Engineer: The target is RNA pyrophosphohydrolase from Burkholderiaceae: MKERATVLCVRDNRILLVARLRSRWALPGGRIRRGEAPHEAALRELEEETTLTATELTYLFQFSGFNTQHYAFFAEVVHQSIAQPSNEIARCKWFAPVKIGTLSTSVPTREIVELFFQHVAAVELGGLRRMSEQVVDVAP

The starting nanobody, numbered sequentially along its chain, is: QLQLVESGGGLVQAGGSMRLSCAASRNLDSFIVGWHRQAPGKQRELVAKIFAESTLYADSVKGRFTISRDNTKNTVYLQMNSLKVEDTAVYYCAALRLASLRYYWGQGTQVTVSS

Structure prediction before any mutation:
Amino acid sequence: MKERATVLCVRDNRILLVARLRSRWALPGGRIRRGEAPHEAALRELEEETTLTATELTYLFQFSGFNTQHYAFFAEVVHQSIAQPSNEIARCKWFAPVKIGTLSTSVPTREIVELFFQHVAAVELGGLRRMSEQVVDVAP
Amino acid sequence: QLQLVESGGGLVQAGGSMRLSCAASRNLDSFIVGWHRQAPGKQRELVAKIFAESTLYADSVKGRFTISRDNTKNTVYLQMNSLKVEDTAVYYCAALRLASLRYYWGQGTQVTVSS
């Protein structure tokens, strides 16, 4: 079973997608190397594919595709930084969430984006209860 | 590290409208932002939340209240229409930073709806 790290970035109400030449749009990400933690792969793949450096990174969830396990992360990037296609990537673009449903995307990308917004909708936004700062484990 | 300042509360007659503002000290791209309210003697309850263009509303305000954001001003709004006496509460702006799961709260603004 292959293991991949996949990264969600949001800026100006848009999600970052990448594409190889003549390929479907996908979330930034790639194969986790031997001896590499999933969060390390997430940071490396984001930088390799888009030249962006995450200022914060948090683990969200796992997604099981056909013969592939995806470790999904949410990354903050510097607000004014520019995603530049790099390595094997030909295009980087920020898409409004509503447009992602009409794009030619990879199947894992569509499913992961849907799960991301379900996750956001389910997160309880504070209350009177005292809550400790939650530290999300970045390495399953 | 994030400051939230509410404004726009006050006294309004039932059936009226009011707009609350929550001004943030920084960009809110990576935050879930929402409004909560607490009436005297009651528990604080979620009114509405927004992330990107995704919104969610409490059943009690659906169709009457609208949450929105202006990213150029780092501000989130709550437009309240068809106000009822039971909407009387202190309204709090809250934000959750997704990348750290930290919560930030404003100090609140009073909304009073008179019959």

Analyst: All structures and binding outcomes here are computed predictions, and none is an experimental measurement.

Engineer: The first round is p.Ser54Lys in the binder's CDR2, where serine only grazes target Phe117. What does it do to affinity?

Analyst: Nothing meaningful; predicted affinity holds steady. Lysine rests against Phe117, while binder Arg102 loses its salt bridge to target Glu133, so gains and losses may cancel. The starting design remains the baseline.

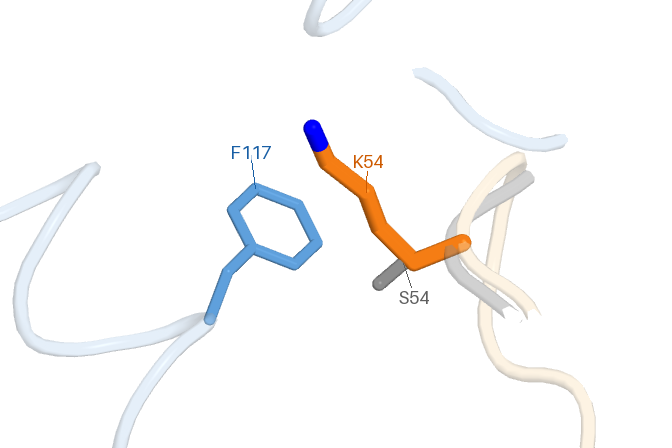
The p.Ser54Lys site, with the old side chain in gray, the new one in orange and target Phe117 in blue. These views use one predicted model apiece and draw its polar contacts as dashes; a bond that most other predictions lack is treated as absent in the text.

Engineer: Binder Lys49 in CDR2 hydrogen-bonds to the backbone of target Val120, Ala121 and Val123, and lies against Ala121. How does p.Lys49Thr compare with the baseline?

Analyst: It falls far short in predicted affinity, with no reliable placement on the target. Threonine is probably too short to reach the backbone carbonyls that lysine's amino group can bridge.

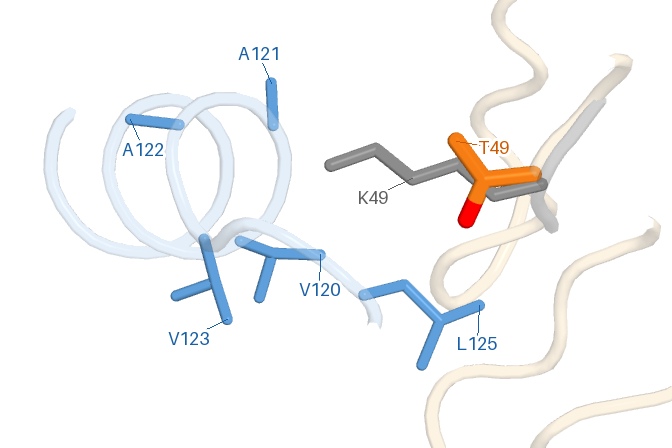
The p.Lys49Thr variant overlaid on the baseline pose, beside target Val120, Ala121 and Val123.

Engineer: Binder Asn27 in CDR1 brushes target His79. Should I expect p.Asn27Phe to boost binding?

Analyst: No, expect essentially no change. The ring settles against His79, and binder Asn71 gains a hydrogen bond to target Asp12, but these contacts apparently add little. Asn27 stays.

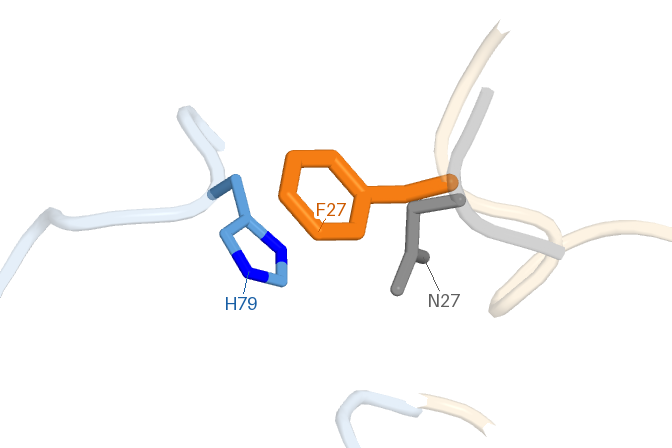
The p.Asn27Phe site beside target His79.

Engineer: Binder Glu53 in CDR2 makes only glancing contact with target Asn13. Give a verdict on p.Glu53Gly: tighter, looser or the same?

Analyst: Tighter, by prediction, and this becomes the baseline. Glycine also hardly meets Asn13, but neighboring binder Ala52 moves its contact from target Asn13 to Phe117. Glycine's flexibility may let the loop settle better, or shedding an unpaired charge may help.

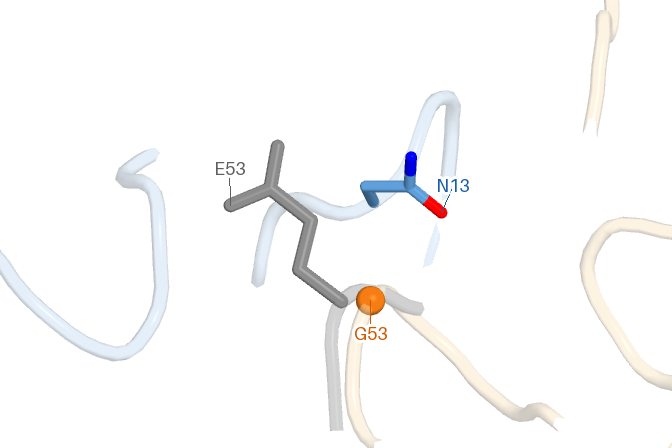
The p.Glu53Gly site beside target Asn13.

Engineer: With Gly53 in the binder, its Ser54 now rests on target Phe117. What does p.Ser54Lys do to affinity in this setting?

Analyst: Modelled affinity holds steady, so serine stays. Lysine keeps the Phe117 contact, and the backbone of binder Gly53 gains a hydrogen bond to target Asn13. The longer, charged side chain seems to offer no advantage.

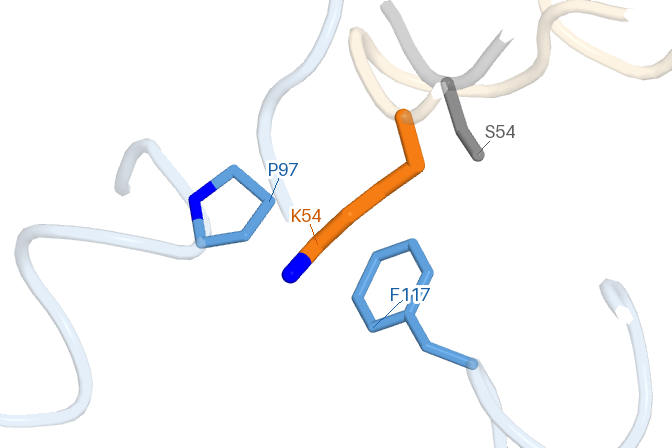
The p.Ser54Lys site with target Pro97 and Phe117.

Engineer: Binder Leu96 in CDR3 lightly touches target Val123, Glu124 and Leu125. How does p.Leu96Glu compare with the baseline?

Analyst: Its computed affinity falls short. Glutamate forms a salt bridge with target Arg129 but sits near the negative Glu124. The binder shifts, its Lys49 losing target Ala121 and its Ile32 losing target Val120. Repulsion and those losses probably outweigh the new contacts.

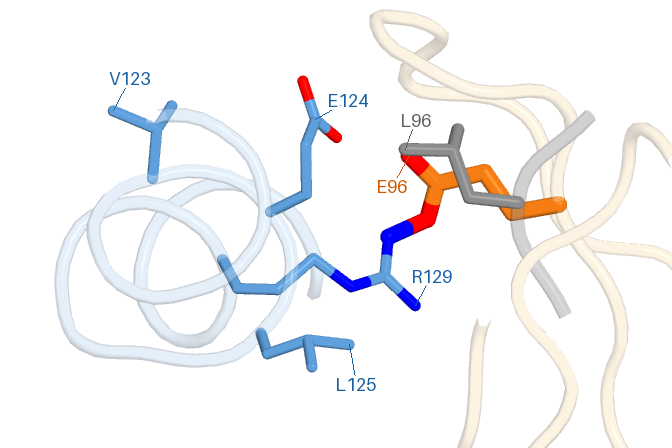
The p.Leu96Glu site with target Val123, Glu124, Leu125 and Arg129.

Engineer: Back at binder Ser54, which lies against target Phe117, should I expect p.Ser54Ile to boost binding?

Analyst: No, expect about the same binding, and the baseline stands. Isoleucine also meets Phe117, but the pose moves: CDR2 gains contacts with target Asn13, while binder Lys49 loses target Ala121 and binder Ala99 loses target Phe74. It looks like an even trade.

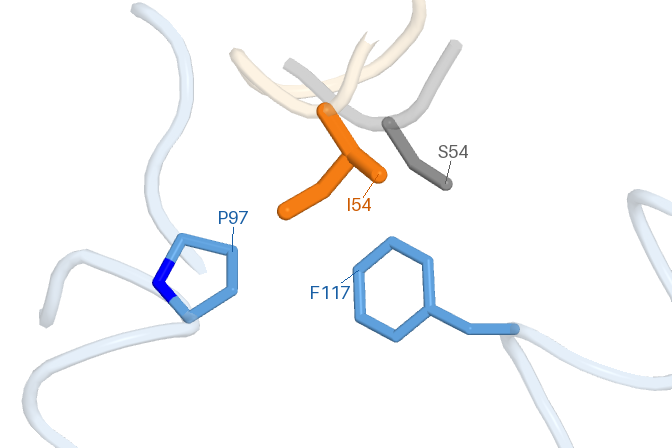
The p.Ser54Ile site with target Pro97 and Phe117.

Engineer: Binder Ser30 in CDR1 sits against target Phe74 and Glu76. Is p.Ser30Asp tighter, looser or the same?

Analyst: Far looser in the prediction, which yields no dependable bound arrangement. Aspartate would put a negative charge beside Glu76 and against an aromatic ring, so repulsion and the cost of stripping away its water are likely causes.

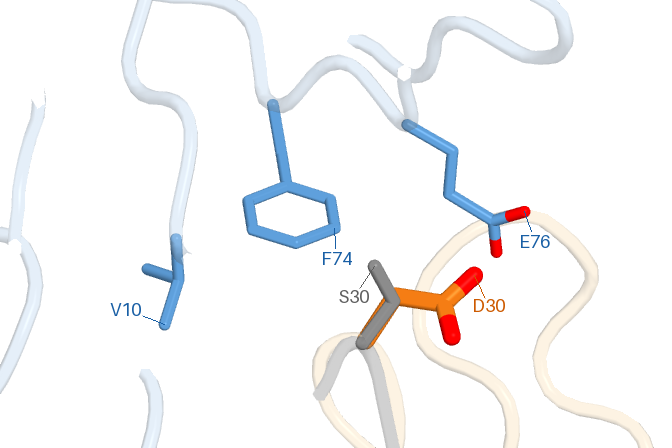
The p.Ser30Asp variant overlaid on the baseline pose, beside target Val10, Phe74 and Glu76.

Engineer: Binder Val33 in CDR1 just reaches target Leu125. What does p.Val33Leu do to affinity?

Analyst: It lowers predicted affinity. Leucine makes no consistent contact with the target, though losing so faint a touch hardly explains the decline. Valine's branching close to the backbone may support the binder's local shape.

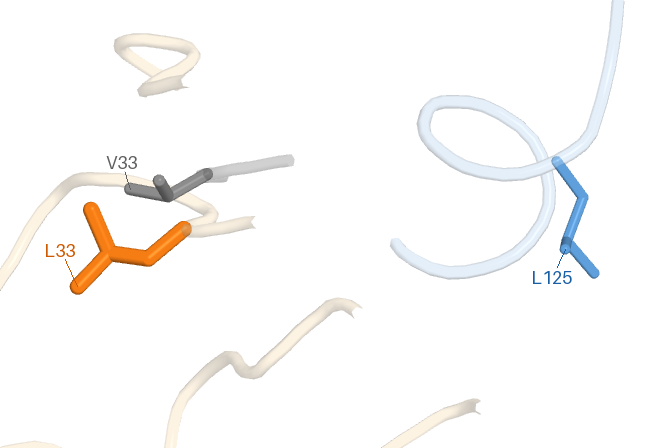
The p.Val33Leu site near target Leu125.

Engineer: Binder Lys49 now hydrogen-bonds to the backbone of target Ala121 and Val123, and still leans on Ala121. How does p.Lys49Tyr compare with the baseline?

Analyst: It falls far below in modelled affinity, and no trustworthy complex emerges. With both small threonine and bulky tyrosine faring badly, this position probably needs lysine's flexible reach and its charged, hydrogen-donating tip.

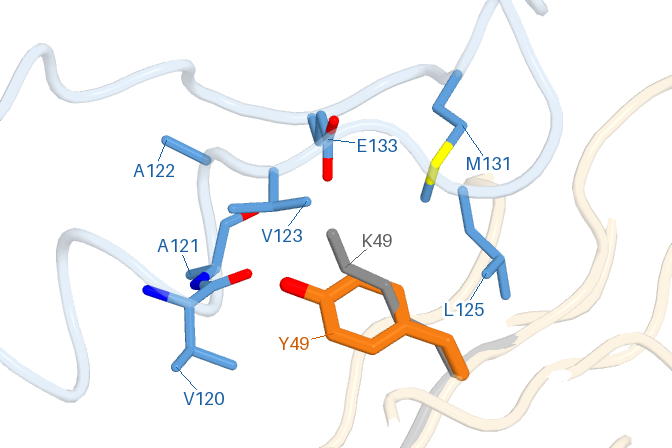
The p.Lys49Tyr variant overlaid on the baseline pose, beside target Val120, Ala121, Val123 and Leu125.

Engineer: Binder Ile32 in CDR1 nestles against target Val120 and Val123. Should I expect p.Ile32Met to boost binding?

Analyst: No, expect a decline. Methionine reaches both valines, but binder Leu98 loses contact with target Phe116. The stiffer, branched isoleucine may hold this hydrophobic cluster together better than a flexible chain does.

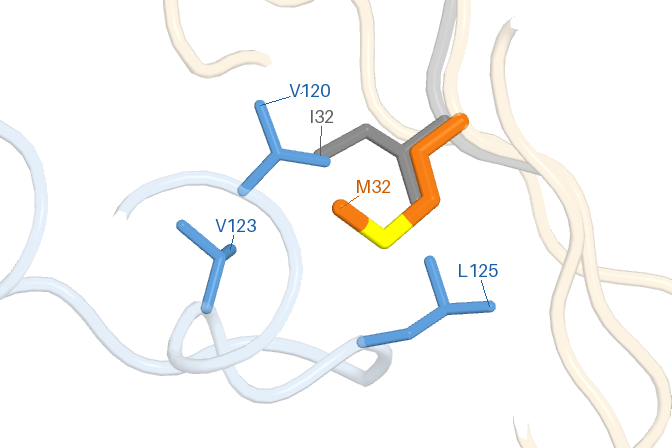
The p.Ile32Met site with target Val120, Val123 and Leu125.

Engineer: Binder Ala52 in CDR2 rests on target Phe117. What is the verdict on p.Ala52Ser: tighter, looser or the same?

Analyst: Looser, as modelled. Serine still meets Phe117 and nothing changes elsewhere, so the contacts alone do not explain it. One possibility is that a hydroxyl is costly to bury against a nonpolar ring.

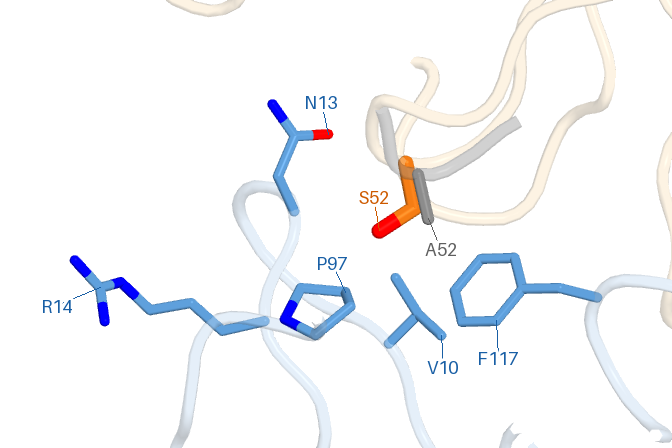
The p.Ala52Ser site with target Val10, Asn13 and Phe117.

Engineer: Binder Asp29 in CDR1 lies against target Arg11 and hydrogen-bonds to the backbone of target Asp12, close to that residue's negative charge. What does p.Asp29Thr do to affinity?

Analyst: It sharply lowers predicted affinity. Threonine keeps the hydrogen bond and removes the like-charge pairing, but loses the Arg11 contact. Having aspartate beside the positive arginine may matter much more than avoiding repulsion from Asp12.

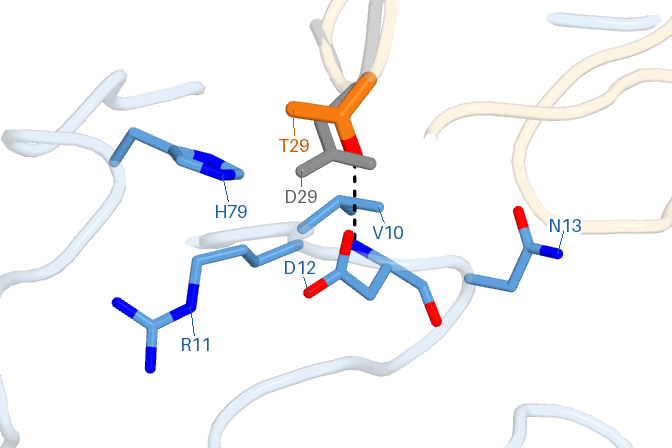
The p.Asp29Thr site with target Arg11, Asp12 and Asn13.

Engineer: Binder Ala99 in CDR3 touches target Glu56, Phe74 and Glu76. How does p.Ala99Val compare with the baseline?

Analyst: It outperforms the baseline in predicted affinity and is carried forward with p.Glu53Gly. Valine keeps those contacts and also reaches target Thr58. Its extra methyl groups probably fill space that alanine leaves open, without adding charge beside the glutamates.

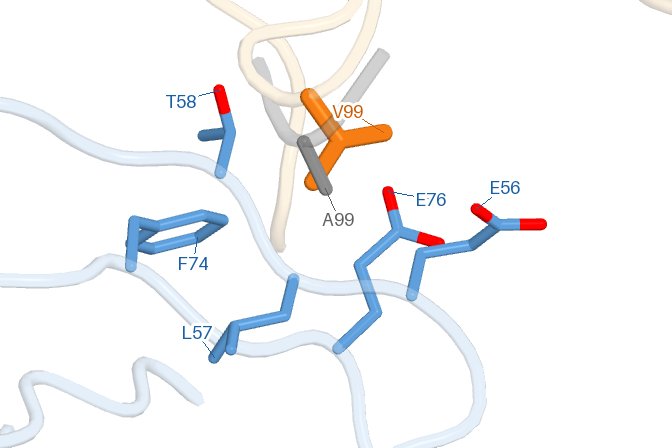
The p.Ala99Val site with target Glu56, Thr58, Phe74 and Glu76.

Engineer: Binder Phe51 in CDR2 sits among target Val10, Phe116, Phe117 and Val120. Should I expect p.Phe51Tyr to boost binding?

Analyst: No, expect a steep decline. The variant cannot be placed on the target with any certainty. Tyrosine adds only a hydroxyl, but this hydrophobic pocket probably offers neither room nor a hydrogen-bond partner for it.

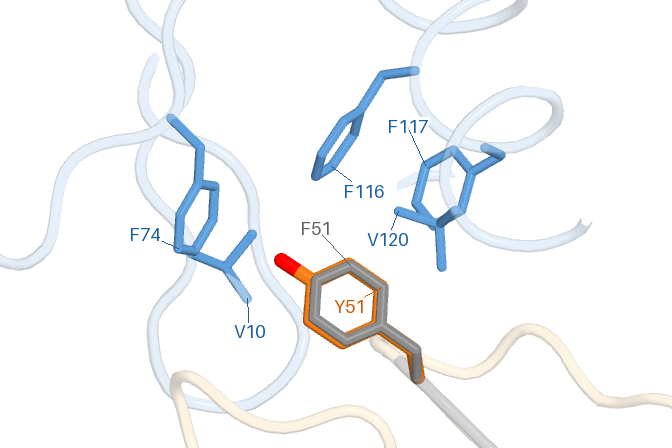
The p.Phe51Tyr variant overlaid on the baseline pose, beside target Val10, Phe116, Phe117 and Val120.

Engineer: Binder Leu101 in CDR3 has no persistent contact with the target. Is p.Leu101Gly tighter, looser or the same?

Analyst: About the same in computed binding, so leucine stays. Glycine makes no lasting contact either. Binder Ile32 and Leu96 pick up target Leu125, and binder Lys49 bonds to the backbone of target Val120, without evident benefit. This side chain seems to contribute little.

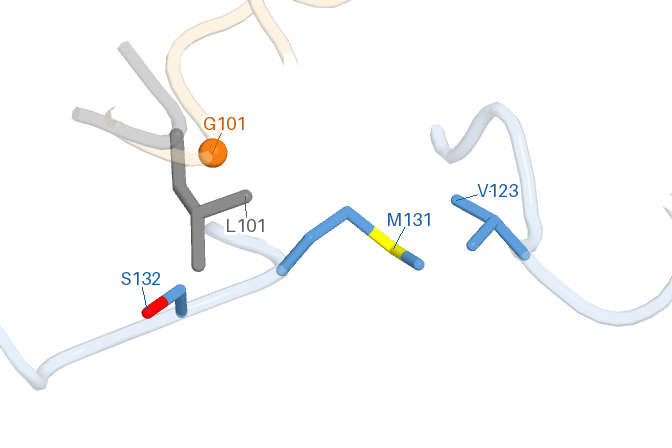
The p.Leu101Gly site with target Val123, Met131 and Ser132.

Engineer: Binder Tyr103 in CDR3 only skims target Glu124, Gly127 and Gln134. What does p.Tyr103Asn do to affinity?

Analyst: It raises predicted affinity and joins the baseline. Asparagine lies against target Gly126 and hydrogen-bonds to its backbone, while binder Lys49 and Leu96 gain contact with target Leu125. A compact polar side chain probably fits this exposed backbone better than a large ring does.

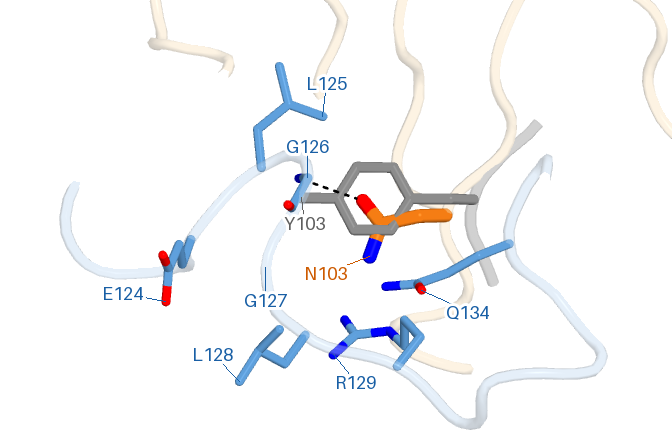
The p.Tyr103Asn site with target Glu124, Leu125, Gly126, Gly127 and Gln134.

Engineer: Which design is best overall?

Analyst: The one carrying p.Glu53Gly + p.Ala99Val + p.Tyr103Asn, which is predicted to bind far better than the start and has a confidently modelled interface: QLQLVESGGGLVQAGGSMRLSCAASRNLDSFIVGWHRQAPGKQRELVAKIFAGSTLYADSVKGRFTISRDNTKNTVYLQMNSLKVEDTAVYYCAALRLVSLRNYWGQGTQVTVSS

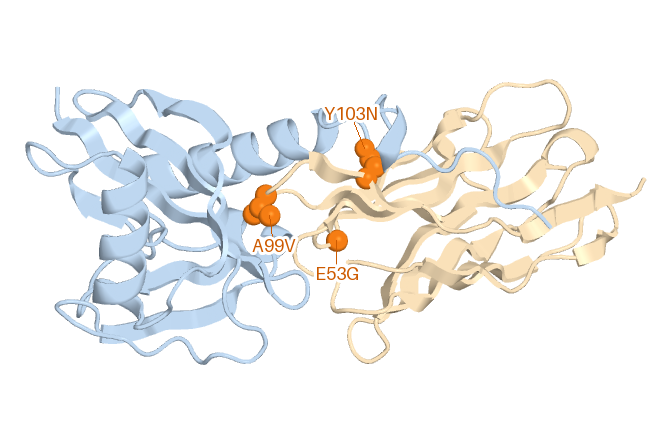
The whole final complex, with the target in pale blue, the binder in pale orange and the side chains that differ from the start as orange spheres.

Engineer: What does this target want from a binder?

Analyst: The predictions favor closely fitted nonpolar side chains on the surface formed by target Val10, Phe116, Phe117, Val120 and Val123. Binder Phe51, Ile32 and Ala52 supply them, and even a conservative replacement at each lowers predicted affinity, most severely at Phe51. Binder Leu98 shares that surface, though no round tests it.

Along the target backbone from Ala121 to Gly126, they favor hydrogen-bonding side chains of suitable reach: lysine at binder position 49 and asparagine at 103. Elsewhere on the binder, they favor aspartate at 29 beside target Arg11, a small neutral serine at 30, glycine at 53, and valine at 99 to reach target Thr58.

They disfavor new negative charges near target Glu76 or Glu124, even where a salt bridge forms, as well as hydroxyls on the hydrophobic surface and leucine at binder position 33. Binder positions 27, 54 and 101 tolerate the mutations tried but gain nothing, so an added contact alone is no assurance of tighter predicted binding.